A binder to this site on Vibrio flavodoxin has to cover a partly greasy helical surface ringed by charged side chains, most of them acidic. Burying the nonpolar part without stranding those charges away from water is the chemical problem. The structures and binding effects described here all come from computation, not from measurement.

Target sequence: MSTPEIARLKNNWLFDHVNVKFPTKESLQGKVLYQARMDTATYEHYLEVGEQPNGFSLDDIYLVDFHRLTVMFALLQGQQWGSEEEKSAILEFFTQIIFSPPCDLFVGFKDGQPFSTAIVTKHHSTALVSDVFCVGKATDKHFVSAVLEKAKVSASDYDEILIEVVE

The starting design is an 83-residue minibinder: ELKLSPEQKEDLEFYLKRLKEEVEENGGEMSIDDLFRILFKIWLIYQLVKEAMAPEDREYFFKLVFDILKLIGGAIIKKRKRQ

In silico complex, binder last:
Amino acid sequence: MSTPEIARLKNNWLFDHVNVKFPTKESLQGKVLYQARMDTATYEHYLEVGEQPNGFSLDDIYLVDFHRLTVMFALLQGQQWGSEEEKSAILEFFTQIIFSPPCDLFVGFKDGQPFSTAIVTKHHSTALVSDVFCVGKATDKHFVSAVLEKAKVSASDYDEILIEVVE
Amino acid sequence: ELKLSPEQKEDLEFYLKRLKEEVEENGGEMSIDDLFRILFKIWLIYQLVKEAMAPEDREYFFKLVFDILKLIGGAIIKKRKRQ
């Protein structure tokens, strides 16, 4: 599947926080790293998991705001890169975010620790779950289902729900 | 309660050291707006350290945070004197 319009919208939304008059060098390095990772992304249609037990509690998933959760989101995302320099650049990149539509950021917790992240983007009748990371597992379909429920995204309200997958 | 993993603490430590070096080297050339954006980020990191680290880790990380705050404060004061 080629890159969907909603995925391009989400990527541009992130890049707009860095494409400013006086960006930091490290945020630009983070943008390059993020783009390279997105070049390997694939997209799947979301199918609801059904009635099977979900290992994620909605009470452990939080919408990221101006609290410490912004830094936690960035730290978790940085775990997807190997070197200290790459992690630092990714941390700088994600901490440039100014929260605005159409993207919402989420952090999940397990046993009191920051454990998972996702971005939910809503555009017309399409929704995208992207930037999914869980400690020890890059994409967890049970977490995707829980995040969509937290974000109040259901198949009855959207013509198409996509999942961005990066190996 | 909230607790950062060992990897998350290491990544934050490296980031703070890099940020300190950046402000030490280039703080005088940063705009007032840039300095305030760093100040806000340091405030968020301070909150994270306070709430998500054990007491033994807090002392070390508070020192990193406060070192950066001193550098930012000094740079802002110097710019105000020029105005």

The binder's N-terminal loop lies against target M72, L75 and F109. Its first helix runs along the polar stretch from target Q79 to E92, and its second faces target H67, R68, V71 and T95. Each variant is compared with the working design, the best one so far, and edits always name binder residues.

## Variant 1: L4E/D34N

L4E/D34N gives a large predicted loss. Binder L4 rests against target L75, whereas glutamate there only grazes target Q113. The nearby hydrogen bonds from binder K3 to target G112 and binder Q8 to target Q79 also disappear. N34, in the second helix, makes closer contact with target F22 than aspartate did. Replacing a nonpolar contact with a charge is the likelier cause, though the edits are not separated.

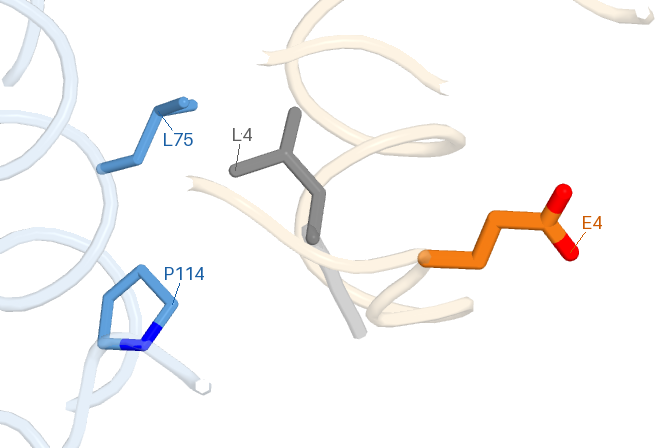
L4E beside target L75 and P114, with the old side chain gray, the new one orange and target residues blue. The close-ups each come from a single predicted structure, whose polar contacts are dashed; the discussion ignores those that don't recur across predictions.

## Variant 2: Q8E/L48A

A large predicted loss follows Q8E/L48A. In the first helix, E8 gives up the hydrogen bond to target Q79 and lies against nonpolar L75 and P114, poor company for a carboxylate. In the second, binder L48 spans target R68, V71 and M72, but alanine reaches only V71, and binder I45 loses its own contact there. Either edit could be responsible.

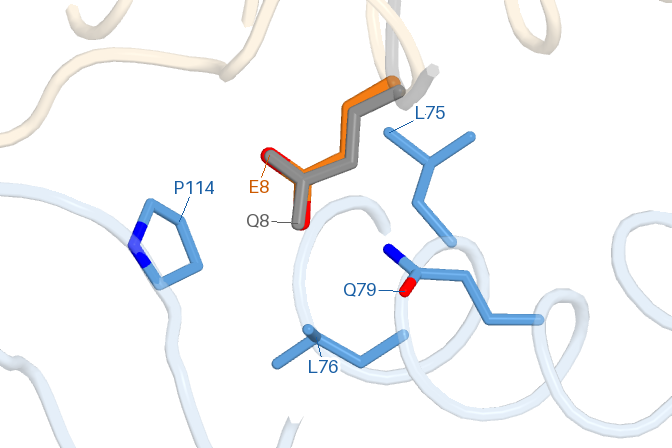
Q8E with target L75, L76, Q79 and P114.

## Variant 3: E7L/L12F

With E7L/L12F, both in the first helix, the predicted loss is large. Binder E7 forms a hydrogen bond with target Q79 and a salt bridge with K87. Leucine still touches Q79 but can make neither bond, and binder Q8 loses its bond to Q79 too. Position 12 only brushes target V71 and L75, before and after. The broken polar network is a plausible explanation, although the bulkier F12 may contribute.

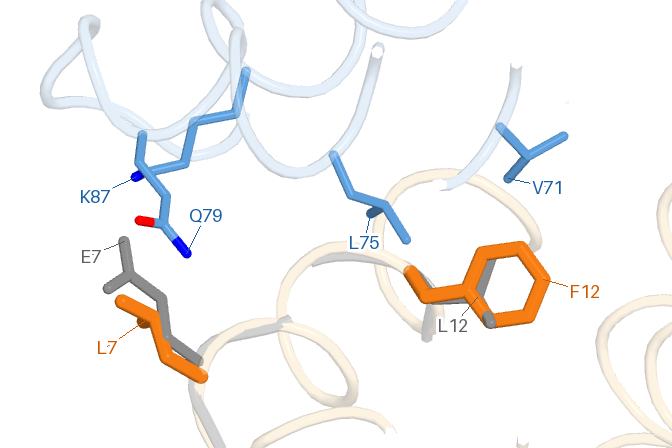
E7L and L12F with target V71, L75, Q79 and K87.

## Variant 4: L4H/Q47W

L4H/Q47W brings a large predicted loss. The variant cannot be placed reliably on the target, so its contacts are unknown. Histidine replaces the leucine that covers target L75, and tryptophan adds bulk in the second helix where glutamine only skims target R68. Both polar replacements for L4 accompany losses, which suggests, without isolating it, a need for a nonpolar side chain.

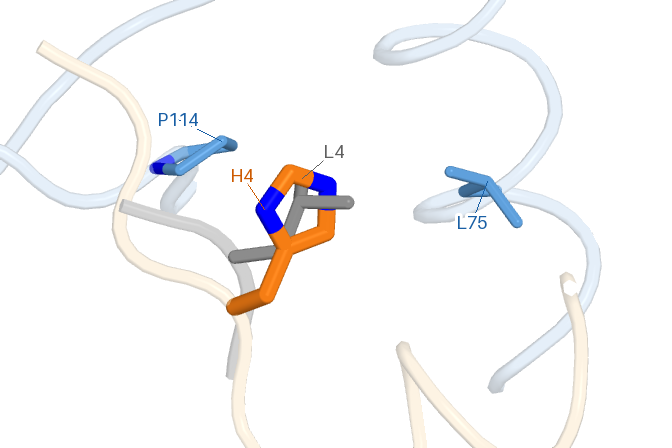
L4H near target L75 and P114, with the variant laid onto the earlier design's pose.

## Variant 5: K3R/L48V

K3R/L48V yields a predicted gain and becomes the working design. Binder position 3 keeps its hydrogen bond to target G112, which joins the two backbones. V48 stays against target R68 and V71 but lets go of M72. Binder Q8 gains contact with target P114, while binder I45 slips off V71. These shifts do not clearly explain the gain, but they show that leucine's full reach at 48 is not essential.

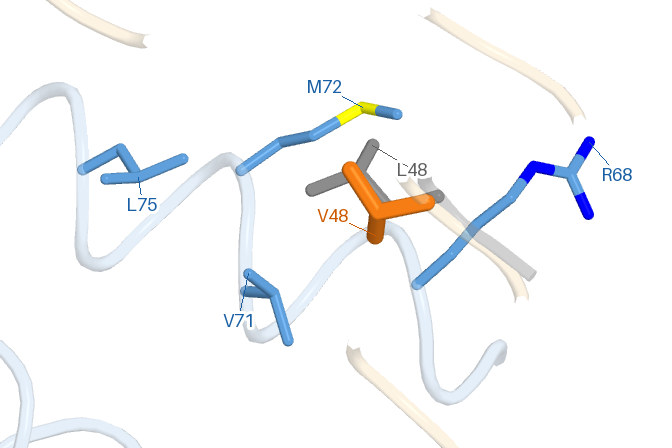
L48V with target R68, V71, M72 and L75.

## Variant 6: F14N/Y60E

F14N/Y60E leaves the prediction about level and is not kept. Binder F14 lies across target E84, E85 and S88, while asparagine covers less but forms a hydrogen bond with E84. Binder R18 trades its salt bridge to target E26 for contact with E85. Position 60, in the third helix, stays clear of the target. This acidic edge seems to accept either a ring or a small amide.

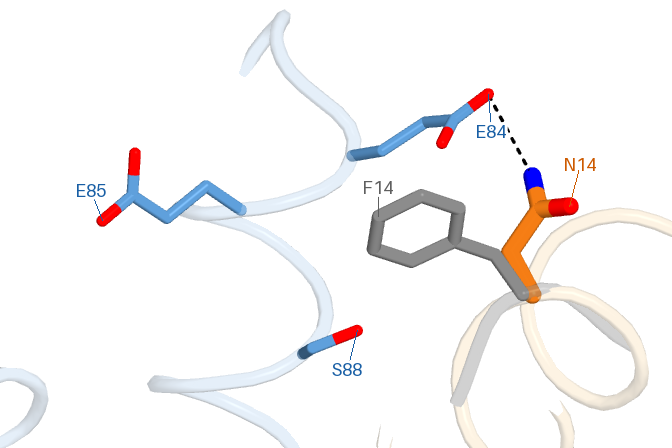
F14N with target E84, E85 and S88.

## Variant 7: R3Q/E51V

R3Q/E51V produces no clear predicted change, so the working design stands. Binder Q3 keeps the bond to target G112, as expected for a backbone interaction. V51, in the second helix, loses the salt bridge to target R68 and hardly reaches that residue. The bridge appears dispensable, perhaps because water competes for both charges.

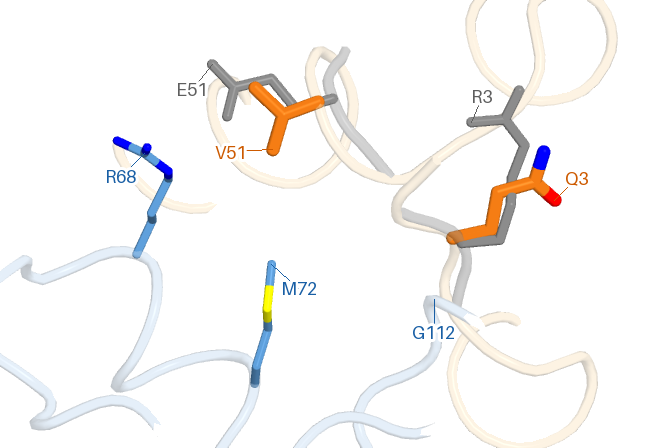
R3Q and E51V with target R68, M72 and G112.

## Variant 8: Y15H/K41R

The result of Y15H/K41R is a large predicted loss. No dependable bound structure emerges. In the working design, binder Y15 lies against target S88 and L91 and hydrogen-bonds to E92, while binder K41 pairs with E92 and bonds to T95. Histidine may be too short to do tyrosine's job, and arginine, though still positive, may fit poorly. The two effects cannot be told apart.

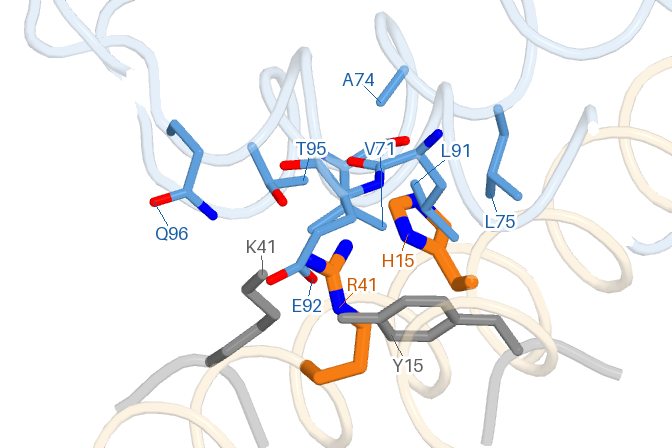
Y15H and K41R amid target V71, A74, L75, L91, E92, T95 and Q96, with the variant laid onto the earlier design's pose.

## Variant 9: D34Q/L44M

D34Q/L44M gives a predicted gain, and both second-helix edits are carried forward. Binder L44 touches target H67, and the longer, more flexible methionine extends to V71 and T95 as well. Q34 reaches target F22, with which aspartate has no steady contact, and binder R37 gains a hydrogen bond to the F22 backbone. Broader coverage at either place may help. Contact with F22 is no guarantee, since N34 also made it in a variant that lost.

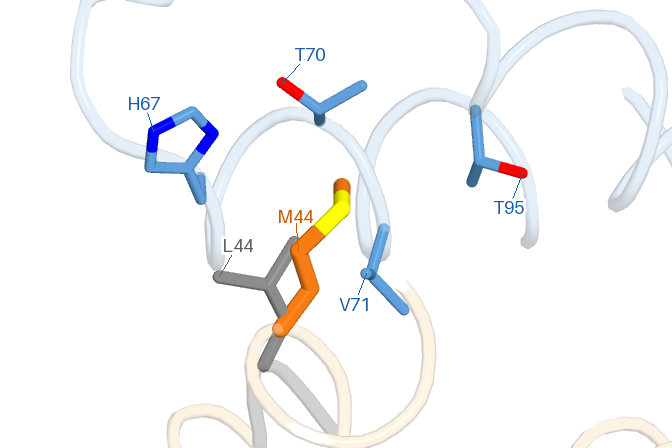
L44M with target H67, T70, V71 and T95.

## Variant 10: L2T/F40T

For L2T/F40T the prediction barely moves, and neither edit is adopted. In the N-terminal loop, binder T2 touches target M72 and F109 as leucine does. In the second helix, T40 loses phenylalanine's contact with target H67, while binder S5 gains one with target Q113. Neither edited position seems to need a large hydrophobic side chain.

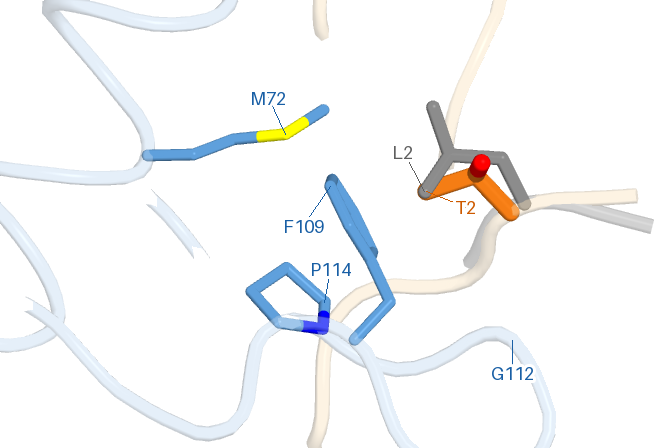
L2T with target M72, F109, G112 and P114.

## Variant 11: E22R/K41I

A predicted gain comes with E22R/K41I, which becomes the working design. Binder E22, in the first helix, has no steady target contact, but arginine forms salt bridges with target E26 and E92. I41 gives up lysine's bonds to target E92 and T95 and simply rests against E92. Binder Q34 gains a hydrogen bond to the backbone of target P23, though binder M44 loses V71 and binder D11 sits near the like-charged target E84. R22 plausibly takes over the pairing with E92 while also engaging E26, but neither edit is tested alone.

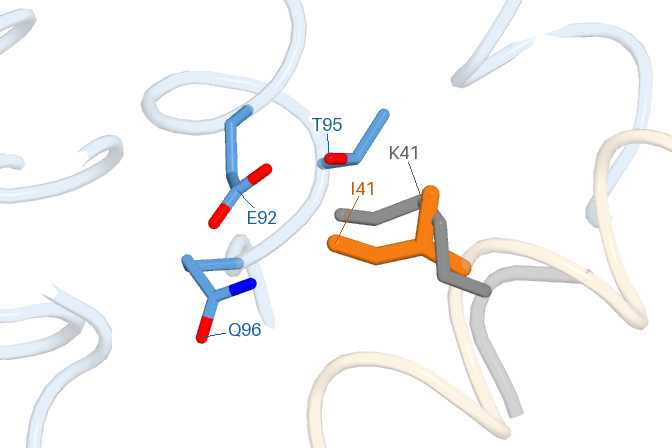
K41I with target E92, T95 and Q96.

## Variant 12: R22F/Q34M

R22F/Q34M incurs a large predicted loss. Its position on the target is too uncertain to read contacts from. Phenylalanine cannot form binder R22's salt bridges, and with isoleucine at 41, lysine is no longer there to pair with target E92. Methionine lacks the amide that lets binder Q34 bond to the backbone of target P23. Losing either polar interaction could account for the result.

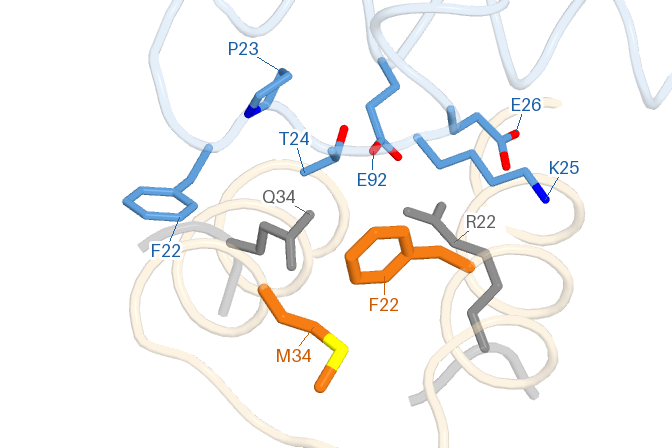
R22F and Q34M near target F22, P23, T24, K25, E26 and E92, with the variant laid onto the earlier design's pose.

## Variant 13: S31A/D33E

S31A/D33E shows neither predicted gain nor loss and is set aside. Binder position 31, in the loop before the second helix, and position 33, within that helix, both touch target F22 before and after. The contact appears to need neither serine's hydroxyl nor a particular length of acid.

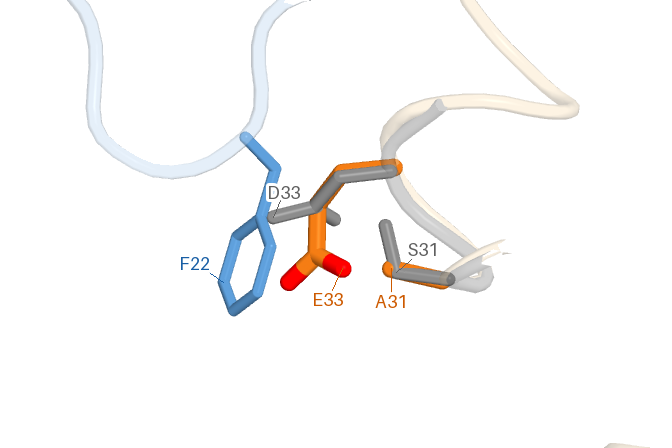
S31A and D33E with target F22.

## Variant 14: R18Y/D33I

The prediction for R18Y/D33I is essentially unchanged, and the working design stays. Binder R18 now only grazes target E85, whereas tyrosine touches target E26 and S88 and hydrogen-bonds to E26. I33 keeps the contact with target F22. Binder R37 gains a bond to the backbone of target K21, but binder Y15 no longer rests against target E92. The added contacts bring no net benefit.

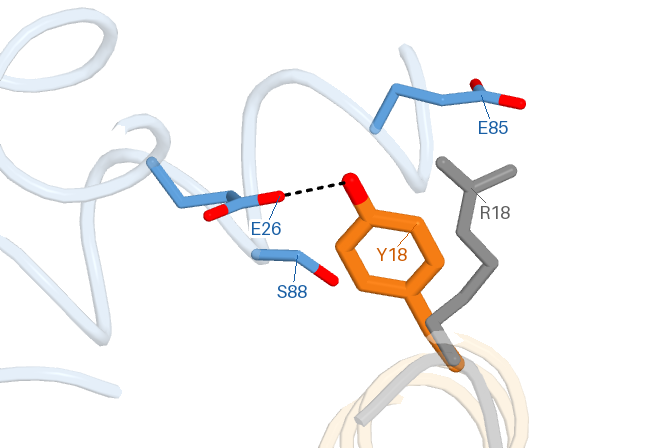
R18Y with target E26, E85 and S88.

## Variant 15: R18K/D33H

R18K/D33H is also neutral in the prediction and is not kept. Binder K18 only brushes target E85 and S88, and H33 touches target F22 as the other residues tried there do. The close approach of binder D11 to target E84 disappears without an evident gain. Positions 18 and 33 both look tolerant.

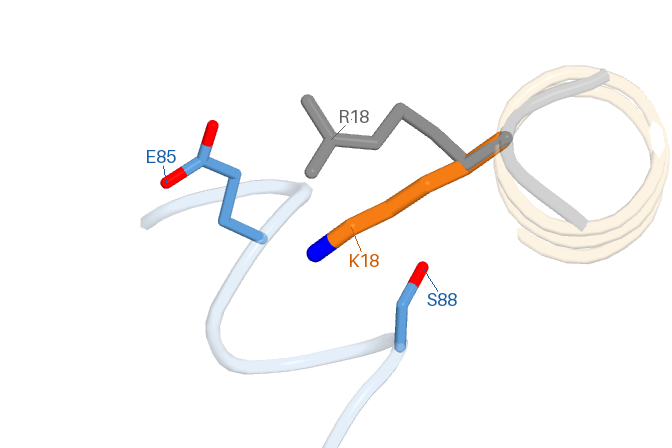
R18K with target E85 and S88.

## The final design

The best design overall is variant 11, which carries K3R/E22R/D34Q/K41I/L44M/L48V. It shows a large predicted gain over the start, and its interface is modelled with confidence.

Final sequence: ELRLSPEQKEDLEFYLKRLKERVEENGGEMSIDQLFRILFIIWMIYQVVKEAMAPEDREYFFKLVFDILKLIGGAIIKKRKRQ

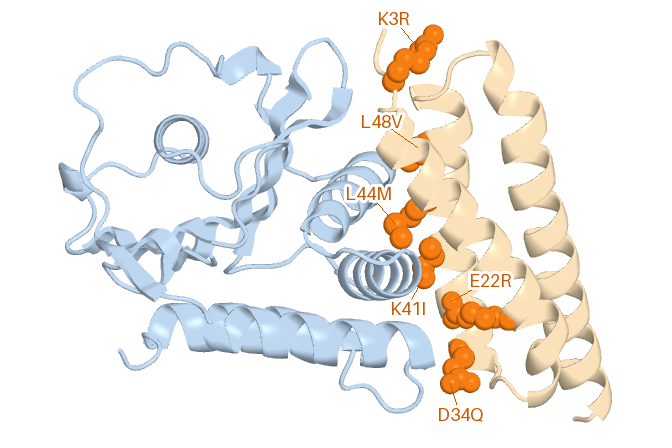
The final complex, with the target pale blue, the binder pale orange and side chains that differ from the start as orange spheres.

## What this target favors

Because edits came in pairs, preferences at single positions are inferences. The predictions favor nonpolar cover for the target's greasy patch: binder L4 against target M72 and L75, M44 against H67 and T95, and I45 and V48 against V71. Around it they favor matched polar groups: binder E7 and Q8 at target Q79, E7 at K87, Y15 at L91 and E92, R22 between E26 and E92, and Q34 at the P23 backbone. With R22 present, isoleucine suits position 41.

Binder positions 2, 3, 14, 18, 31, 33, 40 and 51 accept other side chains with little predicted effect. The changes to avoid, on these predictions, are polar or charged groups facing target L75, and nonpolar replacements for binder E7, R22 or Q34. Alanine at 48 and the Y15H/K41R pair also warrant caution, as does added bulk at 12 or 47.